# Editing a nanobody against an anti-sigma factor antagonist

## The starting design

The target is an anti-sigma factor antagonist from Eubacteriales, possibly a single domain of it, and the binder is a nanobody of 119 residues. Every structure and every effect on binding described here is computed, and none is measured.

Target sequence: MPVETQLNVKTRDAGGKTLIFDLSGDLTRQGEEEMISSYTLASRRGTIKFIYNFARVGDINSTGIAILIGIISEARKSNNQKIIVCNLNPHYEKVFKMVGLPKYIEIVSEEKQALEDRV

Starting nanobody: QVKLQESGGGLVQPGESLTLSCAVSVRLADFLIVGWYRQAPGKQREMVASILGLVITNYLDSVKGRFTVSRDNTKNTVKLQMNSLKPEDTAIYYCNAYRVSGGREGNYWGQGTQVTVSS

The predicted pose of the binder on its target:
Amino acid sequence: MPVETQLNVKTRDAGGKTLIFDLSGDLTRQGEEEMISSYTLASRRGTIKFIYNFARVGDINSTGIAILIGIISEARKSNNQKIIVCNLNPHYEKVFKMVGLPKYIEIVSEEKQALEDRV
Amino acid sequence: QVKLQESGGGLVQPGESLTLSCAVSVRLADFLIVGWYRQAPGKQREMVASILGLVITNYLDSVKGRFTVSRDNTKNTVKLQMNSLKPEDTAIYYCNAYRVSGGREGNYWGQGTQVTVSS
């Protein structure tokens, strides 16, 4: 089994209370702190539209998806926050759709599409 | 080897309650979705209740308010509390657990437990 790559989160301000989260590495349990802290800081600073860019993400497992689901749940409590995911590879896009995430988030192919759906 | 073992089925009168339990032979926390399906004679298997991650529950409309699904990751058990049982709840109930790791999916089923509500 390959060694897990540490998850890193970098942010880009897209204006209009929209923040892009550039993920790199593996989305597994070891990424929990980075994922939660970056969401929490952005939420406290007034972000309404959260775009998670998966272009540089390697492996995703159930624990990693559960972390994202926890963030989705917190965002839904705020009533005005929207989560968009882009650049999933075809396998993980199928997984996200099959487990029912489109009921709670928007899944788009590319970042450009995520930016078109402004709050 | 992943094994799911249901217990708690039986014959009851309308309006009574049952608790189904599912023992999972491996670490339950590694599973993204856990829950219960049922299959009545001559019908297709249907989702009754599920937990996505730790926080998002979904229920079949006809059981909402009567059934409660839960998971205990420390005891590796999934439970279904069934209150106010009706004859139409008669079915074989199956435990189900789903996980993703390393780009691979695992979808596991128990052998089922019979619930019969007398008419």

Numbering runs sequentially along each chain, without an antibody numbering scheme. Residues belong to the nanobody unless marked as the target's.

The nanobody sets its three binding loops against a largely helical, hydrophobic surface. In CDR1, L32 lies against target S62, I65, A66 and V99, and I33 also meets target V99. In CDR2, L52 touches target I69 and V99, while I56 touches target I69 and Y104. In CDR3, Y98 rests on target M98 and V99, and E105 on target H91 and V95. Backbone hydrogen bonds link D30 and V100 to target S62, and G103 to target H91 and Y92.

## L32→R and G103→K

Applied to the starting design, L32→R and G103→K yield a far looser predicted binder. The model cannot place it reliably, so only the old contacts can guide an explanation. Arginine brings a charge to the hydrophobic site of L32, and lysine adds a long side chain where the G103 backbone bonds to the target. Either could be costly.

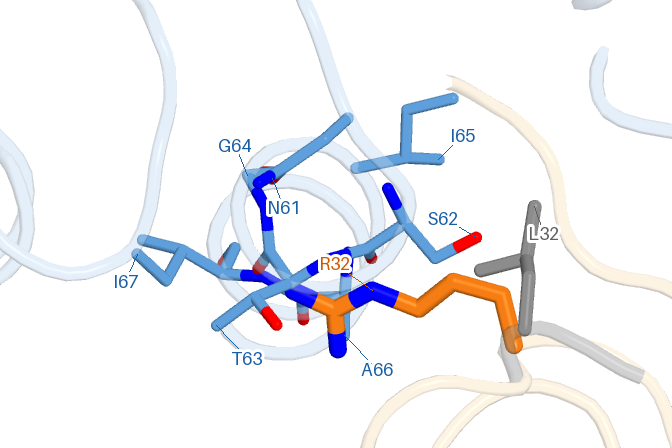
L32→R, with the variant laid onto the earlier pose near target S62, I65 and A66, showing the old side chain in gray, the new one in orange and the target's residues in blue. In every panel, a dashed line is a polar contact in that particular model; some don't hold up in repeat predictions, and the text doesn't count them.

## D30→N, I33→Y, L52→E and Y98→D

The predicted outcome of D30→N, I33→Y, L52→E and Y98→D is a large loss of binding, with no dependable pose. I33, L52 and Y98 all contact target V99. Surrounding that valine with two carboxylates probably costs hydration that it cannot repay. D30 bonds through backbone, which asparagine could in principle preserve.

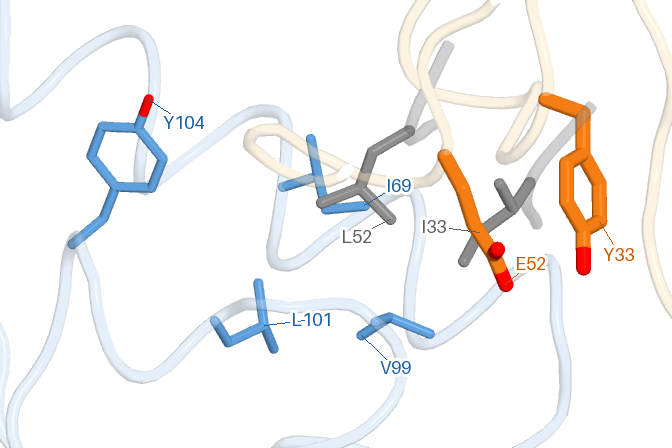
L52→E and I33→Y beside target I69, V99, L101 and Y104.

## L32→M, G53→V, I56→Y and N58→E

Against the starting design, L32→M, G53→V, I56→Y and N58→E are predicted to be far worse, and the pose is uncertain. Methionine stays hydrophobic but changes the shape at position 32. Valine may crowd target A66 and I69, which G53 only grazes. Tyrosine adds a ring and hydroxyl near target I69, and glutamate a charge near target K103. These effects cannot be separated.

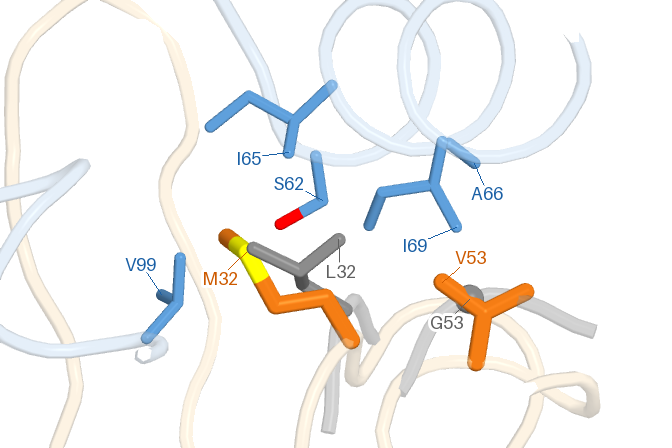
L32→M and G53→V near target S62, I65, A66, I69 and V99.

## L32→N and L52→V

With L32→N and L52→V in place, the target is predicted to be engaged far less well, and no convincing complex forms. Asparagine is about the size of leucine but polar, while valine is nonpolar but shorter. Both plausibly weaken the hydrophobic cover around target V99.

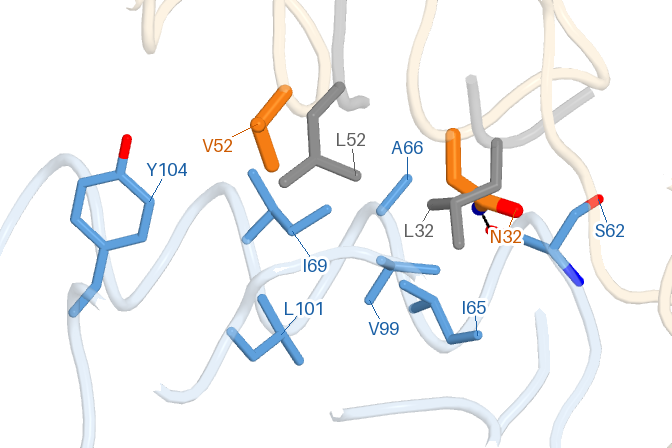
L32→N and L52→V near target I65, A66, I69 and V99.

## L52→Y and V55→N

The model says L52→Y and V55→N greatly weaken the interface, leaving the placement unresolved. Tyrosine may be too large for the space leucine occupies between target I69 and V99. V55 only brushes target I69 and S73, though a polar replacement could contribute.

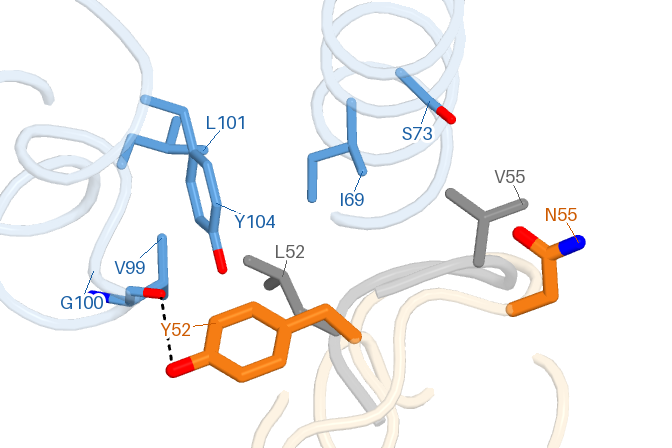
L52→Y and V55→N beside target I69, S73, V99 and Y104.

## I56→Y and E105→L

For the I56→Y and E105→L design, predicted binding falls far below the best design so far, without a reliable pose. Leucine could suit target V95 but cannot hydrogen bond with target H91. Tyrosine needs room beside target I69 and Y104, and water or a partner for its hydroxyl. It has now appeared in two large losses, though never alone.

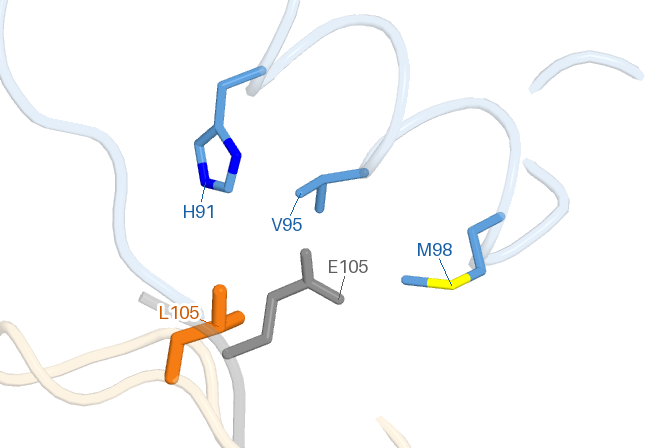
E105→L near target H91, V95 and M98, with the variant laid onto the earlier pose.

## A29→W and L52→E

A29→W and L52→E yield a much looser predicted binder, again with no trustworthy placement. Tryptophan adds considerable bulk where alanine skims target T63. Glutamate once more puts a charge between target I69 and V99, which makes it a plausible shared cause.

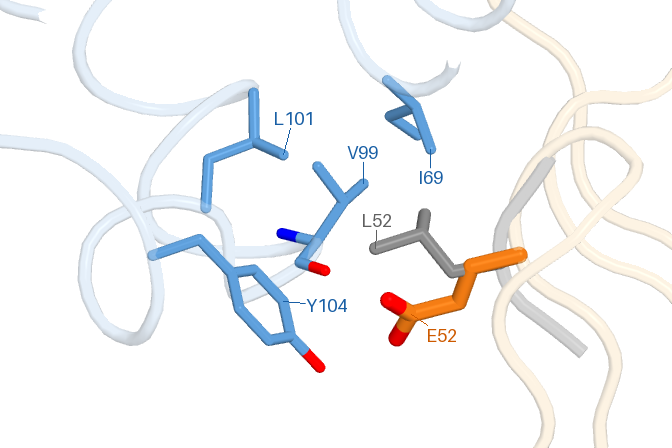
L52→E beside target I69, V99, L101 and Y104.

## F31→V, I33→G, I56→R and Y98→F

The outcome of F31→V, I33→G, I56→R and Y98→F is a large predicted loss, and the complex is poorly defined. Glycine removes the side chain that meets target V99, and arginine brings charge toward target I69. Valine trims a residue that hardly reaches target S62. Y98→F keeps its ring, so it is chemically the mildest edit.

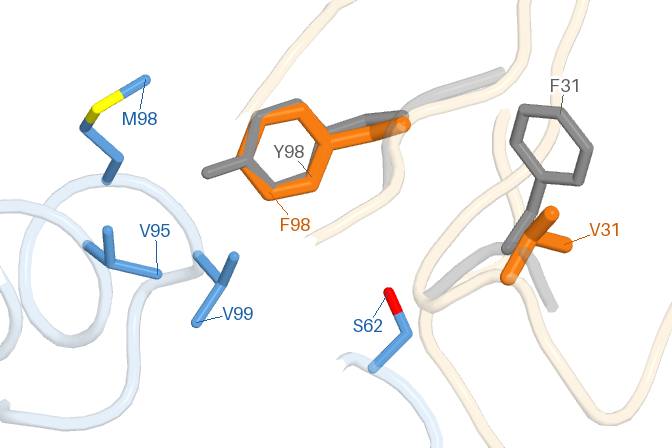
Y98→F and F31→V near target S62, V95, M98 and V99.

## L52→Q and S101→G

Compared with the best design so far, L52→Q and S101→G are plainly worse in the prediction. Q52 still touches target I69, but trades packing against target V99 for a hydrogen bond to its backbone. G101 remains peripheral, near target I60 and N61.

L32 and V100 gain contacts around target S62, while G103 loses its bond to target H91 and E105 leaves target H91 and V95. The new hydrogen bonds apparently do not repay these losses, which may also reflect a more flexible CDR3.

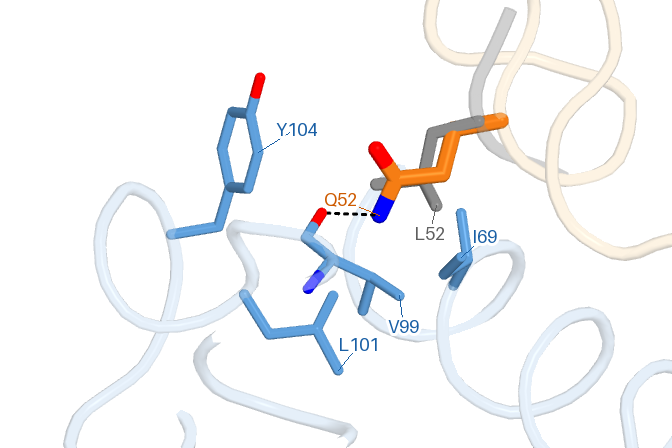
L52→Q beside target I69, V99, L101 and Y104.

## L32→F and V100→R

With L32→F and V100→R, predicted engagement is far poorer and no pose is convincing. Phenylalanine may overfill the site beside target I65 and A66. Arginine retains the backbone groups that V100 uses to bond with target S62, but its long, charged side chain may keep them from lining up.

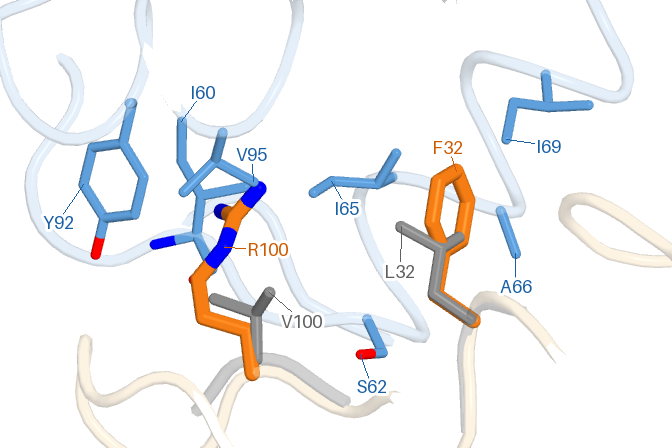
L32→F and V100→R near target S62, I65, A66, Y92 and V95, with the variant laid onto the earlier pose.

## Y98→R and E105→K

The model says Y98→R and E105→K weaken the interface severely, and it finds no dependable arrangement. Both put positive charge against a mostly nonpolar stretch comprising target V95, M98 and V99, which probably offers little compensation.

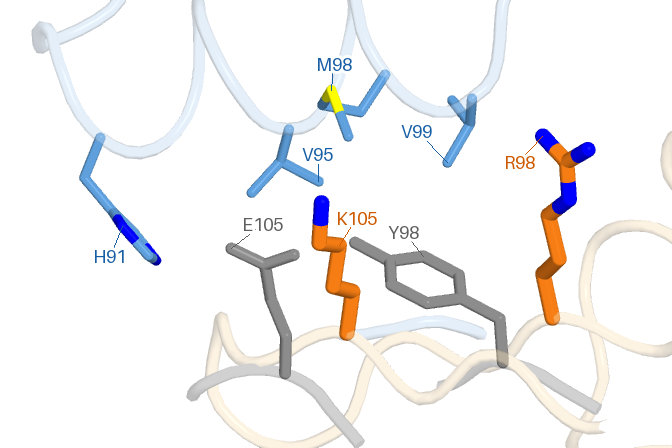
Y98→R and E105→K near target H91, V95, M98 and V99.

## A29→R, D30→N, Y98→H and S101→T

For A29→R, D30→N, Y98→H and S101→T, the result is a large predicted loss with an uncertain pose. Histidine offers target M98 and V99 a smaller, more polar ring. The edits at 29 and 30 also make CDR1 more positive near target S62 and T63, while threonine alters a marginal contact. No single cause can be assigned.

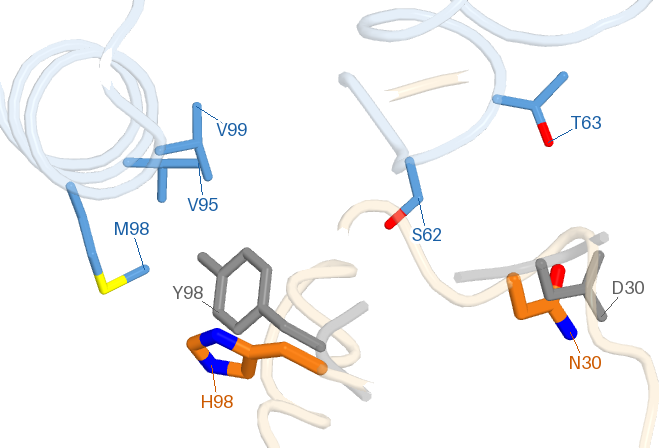
Y98→H and D30→N near target S62, T63, M98 and V99.

## Y98→F and S101→T

Y98→F and S101→T yield a binder predicted to be about equivalent to the best design so far. F98 keeps the contacts with target M98 and V99, suggesting that the tyrosine hydroxyl is dispensable. T101, like serine, only grazes target N61. L52 loses contact with target V99 and E105 with target H91, at little apparent cost. The starting design is retained.

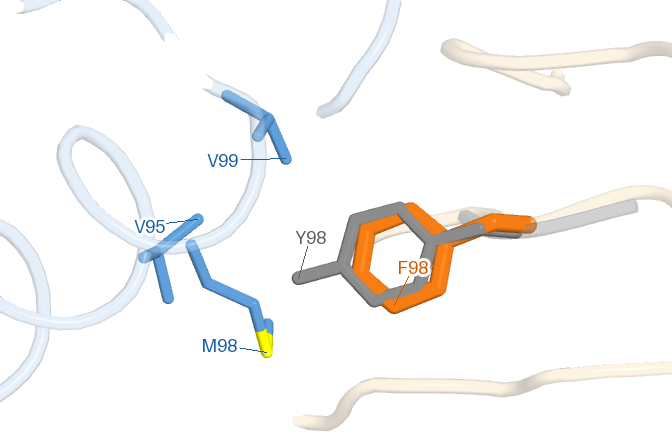
Y98→F beside target V95, M98 and V99.

## I56→F, Y98→F, R99→E and R104→G

The predicted outcome of I56→F, Y98→F, R99→E and R104→G is a clear gain in binding. F56 keeps the isoleucine's contacts with target I69 and Y104 and extends to target I72, S73 and R76. F98 holds its place, E99 remains marginal, and position 104 makes no lasting contact before or after.

V55 now packs against target S73, and V100 against target I65 and V95, although G103 and E105 lose contacts with target H91. The broader reach of F56 is the most visible explanation, but the charge changes may help too. Tyrosine at 56 accompanied losses, perhaps because of its hydroxyl or its partner edits. All four edits are carried forward.

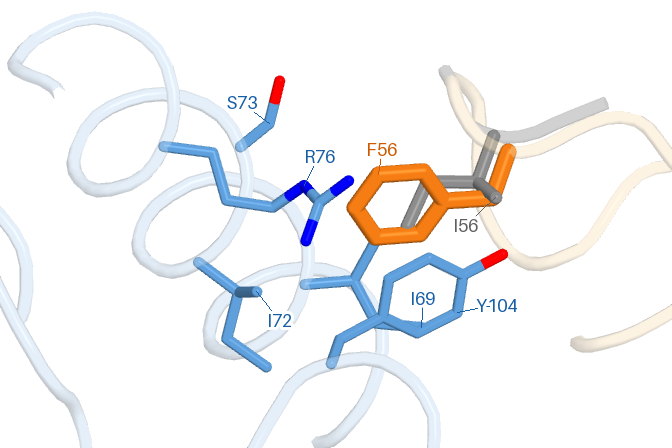
I56→F beside target I69, I72, S73, R76 and Y104.

## L54→N and N107→E

Relative to the new best design so far, L54→N and N107→E are predicted to bind better. Neither position makes a steady contact with the target, before or after. Neighbouring V55 gains packing against target I69, which could reflect a small adjustment in CDR2, but the contacts do not really explain the gain. Both edits are carried forward.

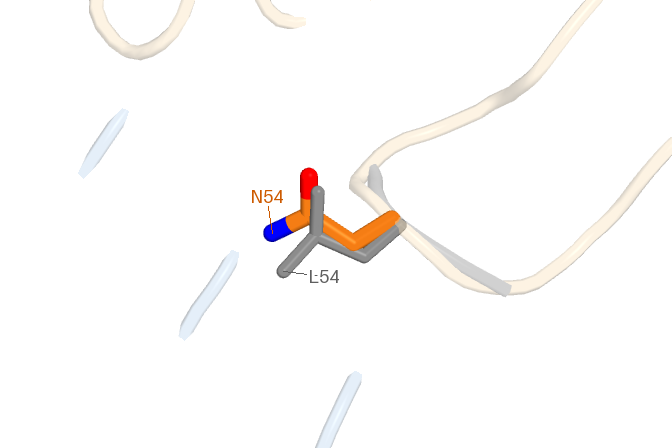
L54→N, with no target residue close enough to be drawn.

## R27→A, F31→M, L32→G and F56→L

With R27→A, F31→M, L32→G and F56→L, the target is predicted to be engaged far less well than by the best design so far. G32 gives up leucine's packing against target S62, I65 and V99, and L56 retains only target I69. A27 removes a positive charge close to target R29, while M31 loses a faint contact.

The pose shifts: L52 moves from target I69 to target S62 and I65, and D30 loses its hydrogen bond. Any relief of charge repulsion seems outweighed by the lost packing.

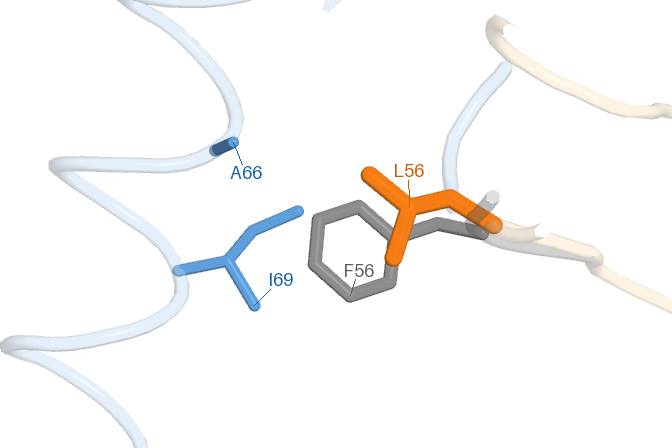
F56→L near target A66 and I69, with the old binder laid onto the new pose.

## F31→W and F98→I

The model says F31→W and F98→I greatly weaken the interface. W31 still only skims target S62. I98 touches target K94 and M98, but no longer V99. The nanobody shifts, bringing I33 and S50 against target M98 and drawing L32 off target S62 and I65. A branched side chain may be a poor substitute for the flat ring at 98, though tryptophan could also disturb CDR1.

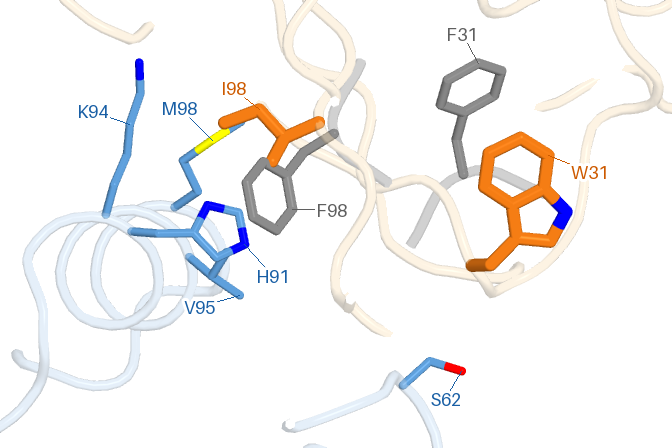
F98→I and F31→W near target S62, K94, V95 and M98, with the old binder laid onto the new pose.

## L32→Y, F56→G, F98→L and E105→D

For L32→Y, F56→G, F98→L and E105→D, predicted binding is far below the best design so far, with no reliable pose. Tyrosine may crowd position 32, glycine removes the broad contact at 56, and leucine replaces the ring at 98. Aspartate may be too short to keep the hydrogen bond that E105 now makes with target H91.

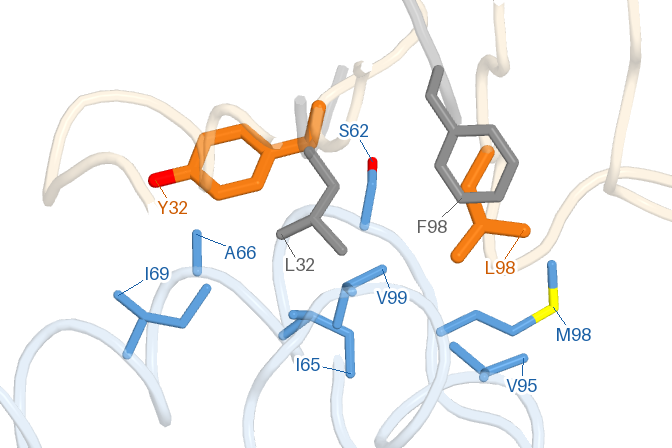
L32→Y and F98→L near target S62, I65, A66, M98 and V99.

## What this target wants from a binder

The best design overall carries L54→N, I56→F, Y98→F, R99→E, R104→G and N107→E. It is predicted to bind far better than the start, with a confidently modelled interface.

Final nanobody: QVKLQESGGGLVQPGESLTLSCAVSVRLADFLIVGWYRQAPGKQREMVASILGNVFTNYLDSVKGRFTVSRDNTKNTVKLQMNSLKPEDTAIYYCNAFEVSGGGEGEYWGQGTQVTVSS

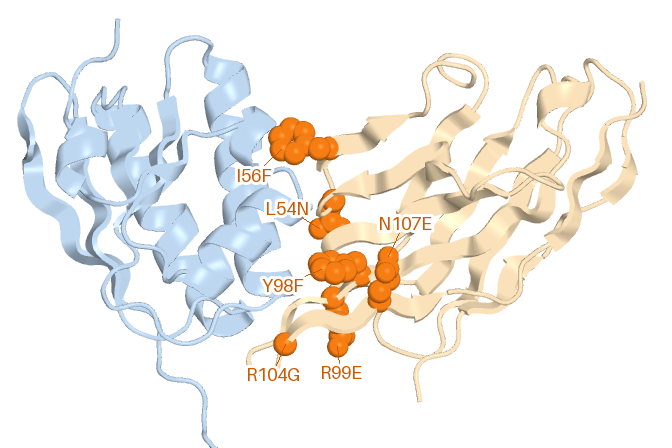
The whole final complex, with the target pale blue, the nanobody pale orange and the side chains that differ from the start as orange spheres.

The predictions favor well-fitted hydrophobic side chains across target I65, I69, M98 and V99. Leucine is preferred at 32 and 52, where every replacement, larger, smaller or polar, accompanies a loss. I33 covers target V99, and V55 meets target I69 and S73. Phenylalanine at 56 reaches along the helix from target I69 to R76 and across to target Y104. At 98, either phenylalanine or tyrosine suits target M98 and V99.

The favored polar contacts are the backbone hydrogen bonds of D30, L32 and V100 with target S62, and the bond from E105 to target H91. Both gains also make the nanobody more negative through residues with little or no contact, although charge is never tested alone.

The predictions disfavor charged or strongly polar groups within the hydrophobic patch, extra bulk at 32 or 52, and glycine in place of a packing side chain. Because every design combines edits, these preferences are inferences from recurring patterns.